# Designing a minibinder against the flagellar chaperone FliS

The target is the flagellar secretion chaperone FliS from a Bdellovibrionales bacterium.

Target sequence: MNNKKPINAYRTTQANTASRGTLLLMMYEGAIRFIRLAIAANEQGKHDEKLEKIKRARAIVQELQRTLDYEKGGSLAFQLDRLYGFVNNRLMRGSIEKEPKVLEEAIEVLQTLLGGWREAVQNFEHSDKAVQKTNK

Starting binder sequence: MKFTFEELYEIALKVVSKKVKDPEKARQIASILTAGVYLYHKYIADDDEDLDEEDFEKEFEEALKAFE

Predicted structure:
Amino acid sequence: MNNKKPINAYRTTQANTASRGTLLLMMYEGAIRFIRLAIAANEQGKHDEKLEKIKRARAIVQELQRTLDYEKGGSLAFQLDRLYGFVNNRLMRGSIEKEPKVLEEAIEVLQTLLGGWREAVQNFEHSDKAVQKTNK
Amino acid sequence: MKFTFEELYEIALKVVSKKVKDPEKARQIASILTAGVYLYHKYIADDDEDLDEEDFEKEFEEALKAFE
């Protein structure tokens, strides 16, 4: 059992490293989920729960913003930075406002970006499957 | 904005395909570039109503540098 850990850890670590695109998608999905939960809490008058879900969503978006690679990403990284700033602004306003419109705008931005990234990651996974099929 | 998401995607694909010859990779790059440009002009930019196709081609060319 434990004697197989080093070998399995290498393979698991390599698989997790190769799935960095999947981690990106999971961060987007997580932020969107927390915003949806905040909207639901807002509809139920659960102010403390709404604030907690917004805080969790903001943490994810701030991490996405912090990890931008401006050297490699150039103009795209600039656009993403401004969009993440917009999302953070909408989440801050959503903490105060009764109307959920600003939270819905945050979701739209994240959902549209997720769609673009998901296509790129899916093609990468198809290449990985072809390579694994050859190695099998 | 004057252009739909799909119209911007076609512009992006045209620009990207000039440098990225693999059609599948060109579509992938065009997809994320379109999402960024579309959202930026929908929510961030204030003066994009006068932009024409050539203006967006230049924006996509700049954004494409991330993949060079």
């Amino acid at each position: 059992m434990n004697n197989k850990k080093p070998i399995n850890a290498y393979r698991t670590t390599q698989a997790n490293t190769a799935s960095r695109g999947t981690l990106l998608l999971m961060m987007y999905e997580g932020a969107i989920r927390f915003i949806r939960l905040a909207i639901a809490a807002n509809e139920q008058g659960k102010h403390d729960e709404k604030l907690e879900k917004i805080k969790r969503a903001r943490a994810i978006v701030q991490e996405l913003q912090r990890t931008l690679d401006y050297e490699k990403g150039g103009s795209l990284a600039f656009q993403l930075d401004r969009l993440y700033g917009f999302v953070n602004n909408r989440l801050m306003r959503g903490s105060i406002e009764k109307e959920p419109k600003v939270l819905e705008e945050a979701i739209e931005v994240l959902q549209t970006l997720l769609g673009g990234w998901r296509e790129a990651v899916q093609n990468f996974e198809h290449s990985d499957k072809a390579v694994q099929k050859t190695n099998k | 904005m004057k252009f739909t998401f799909e119209e911007l995607y076609e512009i992006a694909l045209k620009v990207v395909s000039k440098k990225v010859k693999d059609p599948e990779k060109a579509r992938q790059i065009a997809s994320i570039l379109t999402a960024g440009v579309y959202l930026y002009h929908k929510y961030i930019a204030d003066d994009d109503e006068d932009l024409d196709e050539e203006d967006f081609e230049k924006e996509f060319e700049e954004a494409l540098k991330a993949f060079e």

Every structure and binding outcome here comes from computation rather than experiment.

## 1. Q28L/L39V/Y40W/A66T

Q: In the binder's second helix, Gln28 touches target Ala120 and hydrogen-bonds to Asn123, Leu39 nestles against Leu83, Val109, Thr112 and Leu113, and Tyr40 lies along Gln79 and Arg82. Binder Ala66, in the third helix, meets target Gly73. Is the Q28L/L39V/Y40W/A66T variant predicted to bind more strongly?

A: No, far more weakly, and no reliable complex emerges. Valine may underfill the hydrophobic site at 39, but the replacements cannot be judged separately.

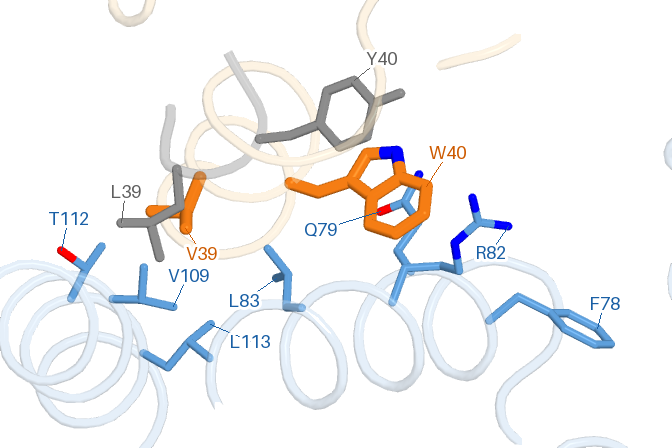
L39V and Y40W near target Arg82, Leu83 and Leu113, with old side chains gray, new ones orange and target residues blue. Here and below, any dashes link polar atoms that lie close in one sampled model; the text follows the consensus of the predictions, so the two can differ.

## 2. E24Q/Q28Y/L39Y/Y40F

Q: Binder Glu24 only grazes target Asn123, while Gln28, Leu39 and Tyr40 sit as before. Does E24Q/Q28Y/L39Y/Y40F make a better predicted binder?

A: No, a much worse one, with no dependable placement on the target. Tyrosine could crowd the site Leu39 fills, though any of the replacements might contribute.

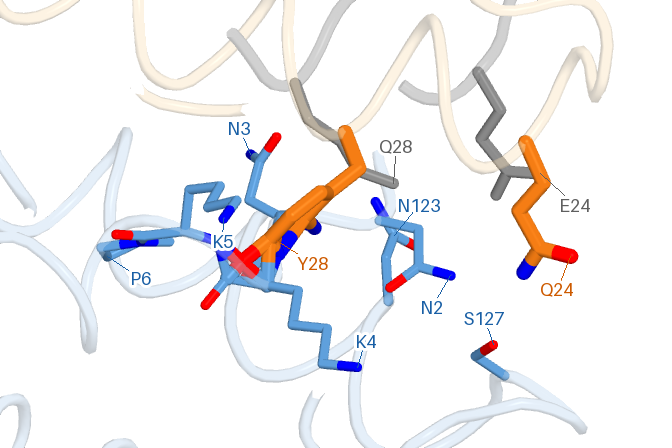
Q28Y and E24Q with target Asn2 through Pro6, Asn123 and Ser127.

## 3. Q28S

Q: Consider binder Gln28 alone, beside target Ala120 and Asn123. Is predicted binding impaired by Q28S?

A: Not at all; it is greatly enhanced, and this variant becomes the parent sequence. Serine keeps both contacts and also touches target Glu119. A shorter polar side chain may let the helix settle more comfortably here.

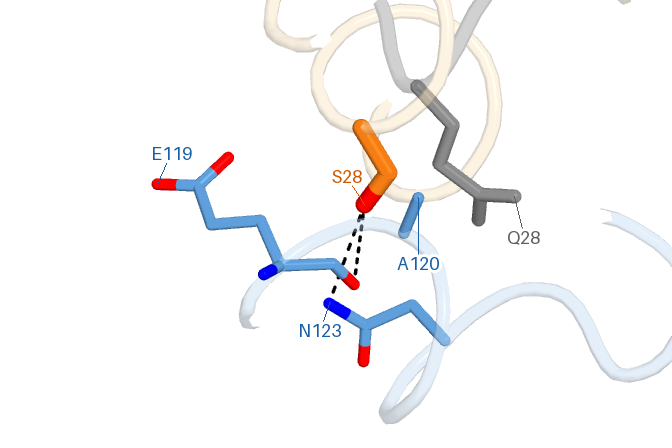
Q28S with target Glu119, Ala120 and Asn123.

## 4. A66E

Q: Binder Ala66 now rests against target Gly73 and Leu76. Tell me if A66E compromises predicted binding.

A: Yes, severely, so the parent sequence stays. Glutamate merely brushes target Gly74, while binder Glu24 and Ser31 lose their contacts with target Asn123 and Glu119. A long, charged side chain probably fits poorly in this close, nonpolar spot.

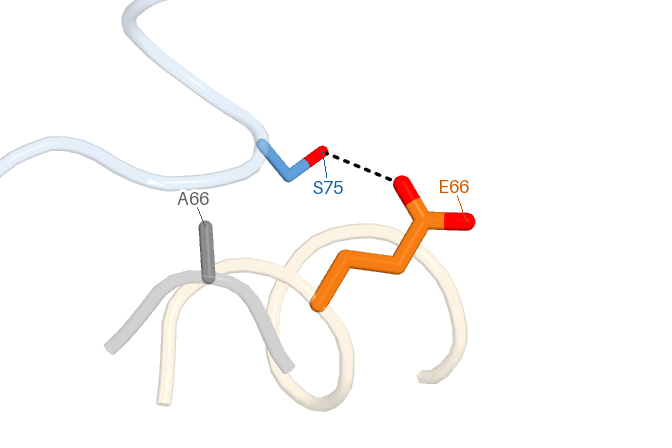
A66E near target Ser75, with the old binder overlaid on the new pose.

## 5. S28Q/I32L/V37S/A63L

Q: Binder Ser28 contacts target Glu119, Ala120 and Asn123, Ile32 lies against Gly116 and Trp117, and Val37 skims Gln79. The backbone of binder Ala63, in the third helix, hydrogen-bonds to target Ser75. Tighter or looser predicted binding after S28Q/I32L/V37S/A63L?

A: Tighter, and all four replacements enter the parent sequence. Leu32 adds target Pro6 and Ala120 to its neighbours, and Leu63 covers Ser75, Leu76 and Gln79. The restored Gln28 hydrogen-bonds to the Glu119 backbone, while Ser37 stays peripheral.

Binder Glu59 and Glu62 gain hydrogen bonds to target Gln79 and Ser75, respectively, although binder Glu24, Ser31 and Tyr40 lose contacts. Better burial by the leucines is a plausible explanation, but no replacement is isolated.

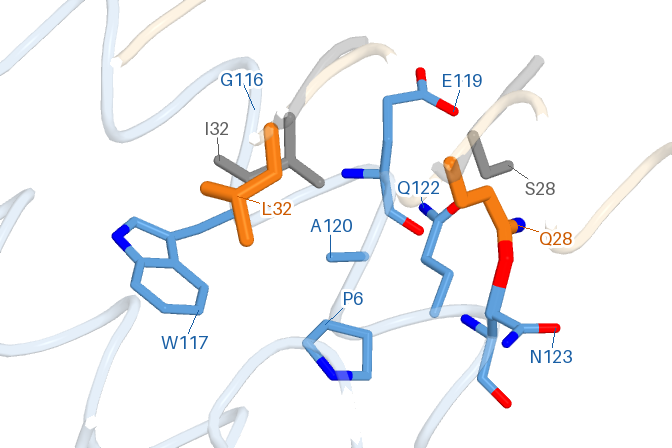
S28Q and I32L with target Pro6, Gly116, Trp117, Glu119, Ala120 and Asn123.

## 6. Y43N

Q: Binder Tyr43, in the second helix, sits among target Phe86, Glu105, Glu108 and Val109 and hydrogen-bonds to Glu108. Would you expect Y43N to destabilise the complex?

A: Yes, the complex is predicted to be less stable, and the parent sequence stands. Asparagine reaches only Phe86, and binder Glu62 loses its bond to target Ser75. Asparagine seems too short to replace the ring and its hydroxyl.

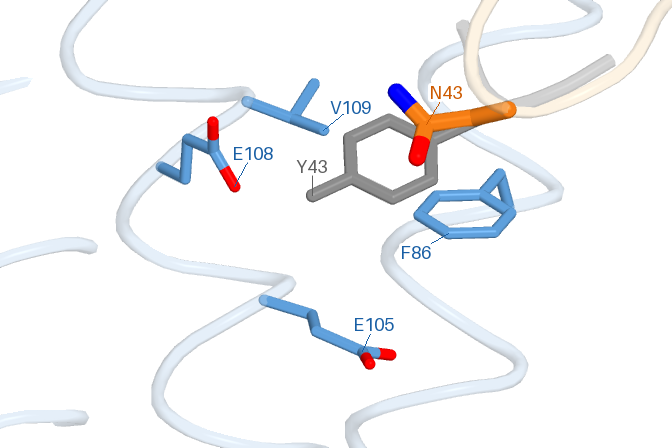
Y43N with target Phe86, Glu105, Glu108 and Val109.

## 7. Y43I

Q: Take the same binder Tyr43, spanning from target Phe86 to Glu108. Is the Y43I variant a stronger binder in the model?

A: No, it is predicted to be much weaker and is set aside. Isoleucine also keeps only Phe86. Binder Lys42 loses its salt bridge to target Glu108 and Glu62 its bond to Ser75, though binder Phe67 picks up target Phe124. Hydrophobicity apparently cannot substitute for tyrosine's reach.

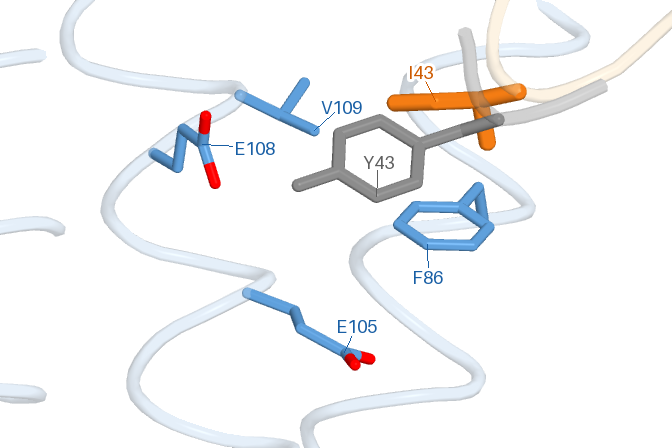
Y43I with target Phe86, Glu105, Glu108 and Val109.

## 8. L33I/Y40E/K42E/Y43L

Q: Binder Leu33 touches target Leu76, Tyr40 flanks Gln79 and Arg82, and both Lys42 and Tyr43 engage Glu108. Does L33I/Y40E/K42E/Y43L improve the predicted binder?

A: No, it makes it far worse, and nothing is kept. Glu40 gains a hydrogen bond to target Gln79 and a salt bridge to Arg82, but Ile33 and Glu42 make no lasting contact, and Leu43 retains only Phe86. Losing both links to Glu108 and placing a like charge nearby may outweigh the gains.

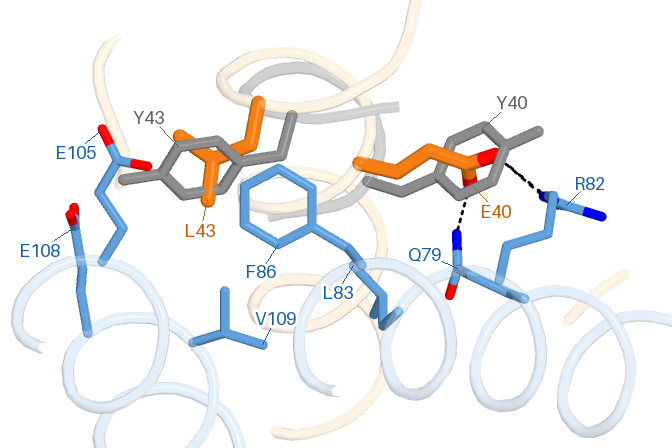
Y43L and Y40E with target Gln79, Arg82, Phe86 and Glu108.

## 9. F5T/A35L/Y43W/L63F

Q: Binder Phe5, in the first helix, grazes target Thr112, and Ala35 sits directly against it. Binder Tyr43 adjoins target Phe86 and Glu108, and Leu63 covers Ser75, Leu76 and Gln79. Is modelled binding impaired by F5T/A35L/Y43W/L63F?

A: Yes, heavily, so the parent sequence remains. The model finds no convincing arrangement. Enlarging three interface residues together may prevent a close fit, though no single cause can be assigned.

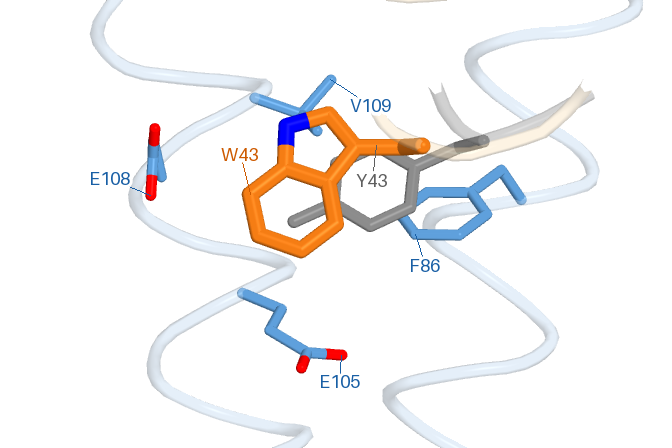
Y43W with target Phe86, Glu105, Glu108 and Val109.

## 10. A35M/Y40F/Y43H/E59M

Q: Binder Ala35 meets target Thr112, Tyr40 borders Gln79 and Arg82, Tyr43 bonds to Glu108, and Glu59 bonds to Gln79. Tell me if A35M/Y40F/Y43H/E59M compromises predicted binding.

A: Yes, drastically, and the variant is dropped. Its position on the target is too uncertain to read contacts. Added bulk at 35 and the removal of polar groups are possible causes.

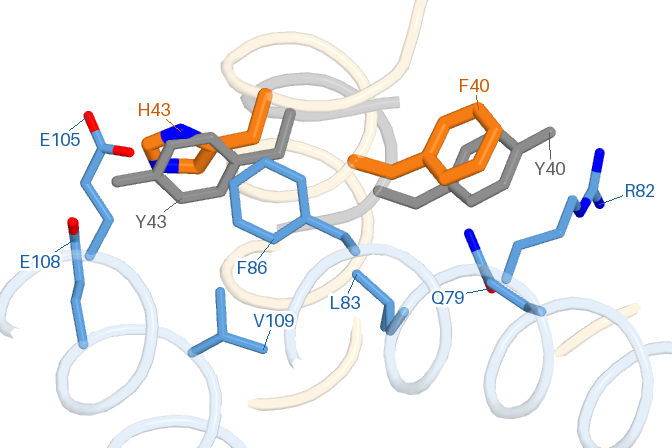
Y43H and Y40F with target Gln79, Arg82, Phe86 and Glu108.

## 11. L63D

Q: Binder Leu63 lies across target Ser75, Leu76 and Gln79. Tighter or looser after L63D?

A: Much looser, by prediction, so leucine stays. Aspartate still touches Leu76 and hydrogen-bonds to Ser75 and the Leu76 backbone, while binder Glu62 loses its bond to Ser75. The new bonds probably cannot repay the cost of removing water from a charge and giving up hydrophobic cover.

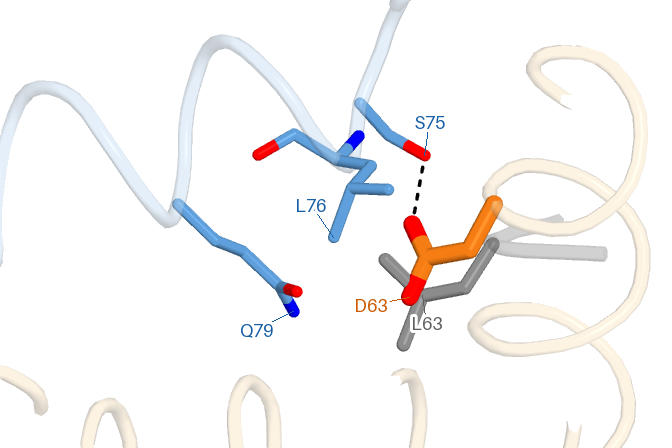
L63D with target Ser75, Leu76 and Gln79.

## 12. E59P

Q: Binder Glu59, in the third helix, hydrogen-bonds to target Gln79. Would you expect E59P to destabilise the complex?

A: Yes, the predicted destabilisation is large, and the parent sequence is unchanged. Proline makes no persistent target contact, and the bond from binder Glu62 to target Ser75 disappears. Lacking a backbone amide hydrogen, proline may also distort the helix.

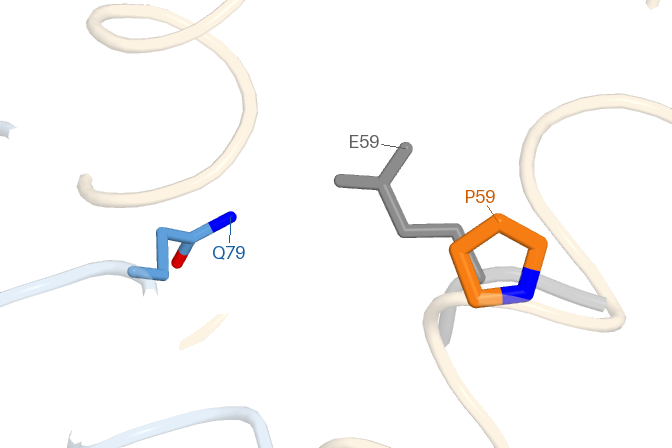
E59P with target Gln79.

## 13. F67D

Q: Binder Phe67, near the end of the third helix, leans against target Lys5, Pro6 and Leu76. Is the F67D variant predicted to be a stronger binder?

A: No, it is a far weaker one and is not retained. No trustworthy complex is modelled. A small, charged group presumably cannot cover the nonpolar surface that the ring does.

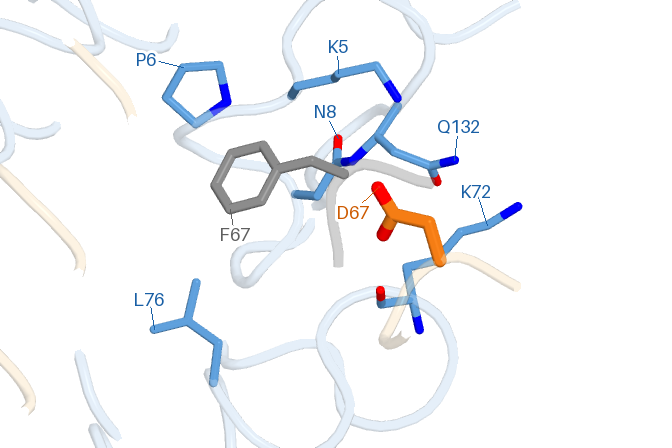
F67D near target Lys5, Pro6 and Leu76, with the variant overlaid on the earlier design's pose.

## 14. F67K

Q: Start again from binder Phe67 against target Lys5, Pro6 and Leu76. Does F67K make a better predicted binder?

A: No, a much worse one, so phenylalanine stays. Lysine only brushes target Glu71 and Lys72, and binder Ala66 loses touch with target Leu76. Since both charges fare badly, the missing hydrophobic ring is the likelier explanation.

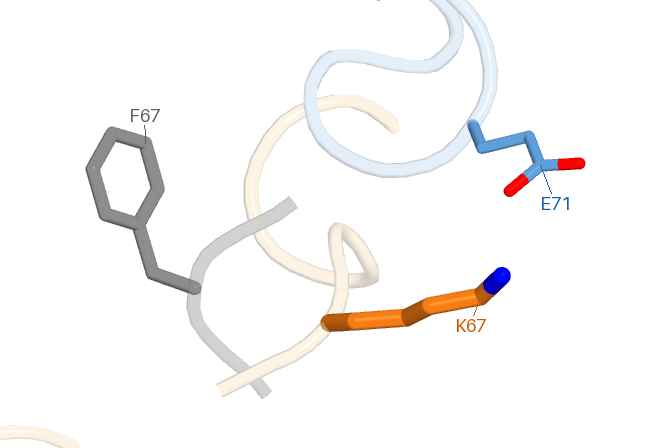
F67K near target Glu71, with the old binder overlaid on the new pose.

## 15. L32T

Q: Binder Leu32 fits among target Pro6, Gly116, Trp117 and Ala120. Is predicted binding impaired by L32T?

A: Yes, it is impaired, and leucine is kept. Threonine still touches Trp117 and hydrogen-bonds to the Gly116 backbone, but no longer reaches Pro6 or Ala120. Filling this space appears to matter more than adding a polar bond.

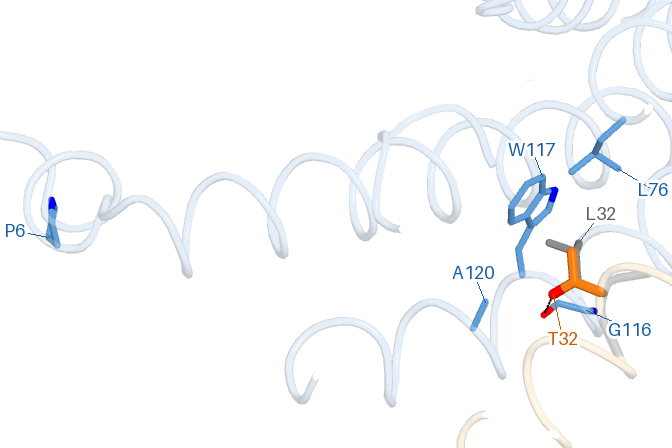
L32T with target Pro6, Gly116, Trp117 and Ala120.

## 16. G36V

Q: Binder Gly36, in the second helix, has only faint contact with target Gln79, Leu83 and Leu113. Tell me if G36V compromises predicted binding.

A: It doesn't; it strengthens it, and the replacement is carried forward. Valine settles against target Leu76, Gln79 and Leu80, probably filling a gap, and binder Tyr40 regains target Phe78. The bond from binder Glu62 to target Ser75 is lost here too, so it seems dispensable.

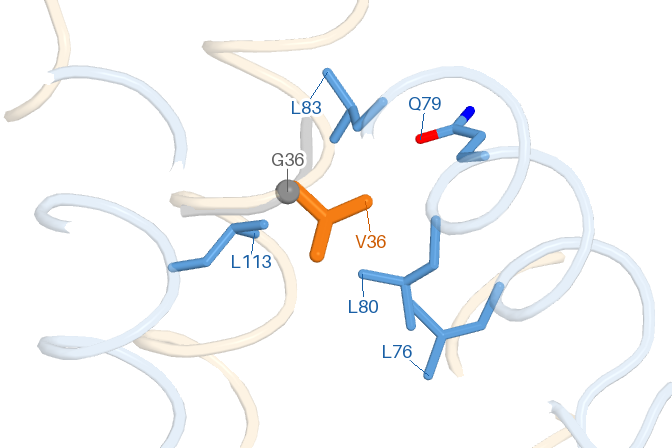
G36V with target Leu76, Gln79, Leu80, Leu83 and Leu113.

## What the predictions favor

The G36V variant is the best design overall. It carries I32L/G36V/V37S/A63L relative to the start and is predicted to bind far better, with a confidently modelled interface.

Final binder sequence: MKFTFEELYEIALKVVSKKVKDPEKARQIASLLTAVSYLYHKYIADDDEDLDEEDFEKEFEELLKAFE

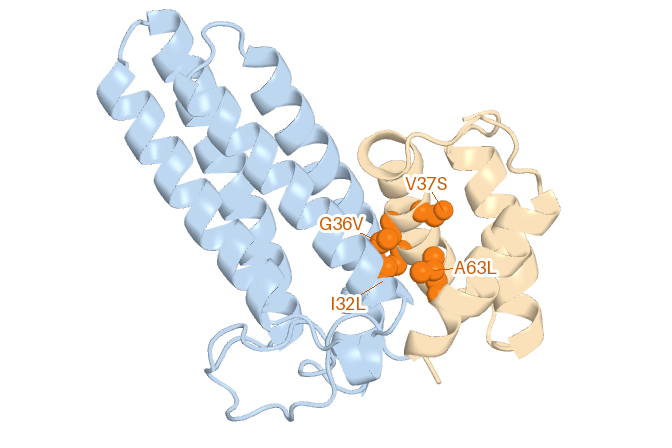
The final complex, with the target pale blue, the binder pale orange and side chains that differ from the start as orange spheres.

The predictions favor a hydrophobic face along the binder's second helix: Leu32 against target Gly116 and Trp117, Val36 against Leu76 and Leu80, and Leu39 against Leu83, Val109 and Leu113. Binder Tyr40 and Ile44 extend it toward target Arg82 and Phe86. Leu39, Tyr40 and the small Ala35 are changed only in combinations, so their individual requirements are less certain.

At the edges, the models prefer binder Tyr43, whose ring and hydroxyl span target Phe86 and Glu108, with Lys42 supplying a complementary charge. Position 28 accommodates polar serine or glutamine, with serine preferred in the only direct comparison.

On the third helix, the predictions favor Leu63, a small Ala66 and an aromatic Phe67 around target Leu76, with Glu59 bonding to Gln79. They argue against charges at 63, 66 or 67, proline at 59, shorter side chains at 43, and trading hydrophobic contact for hydrogen bonds at 32 or 63.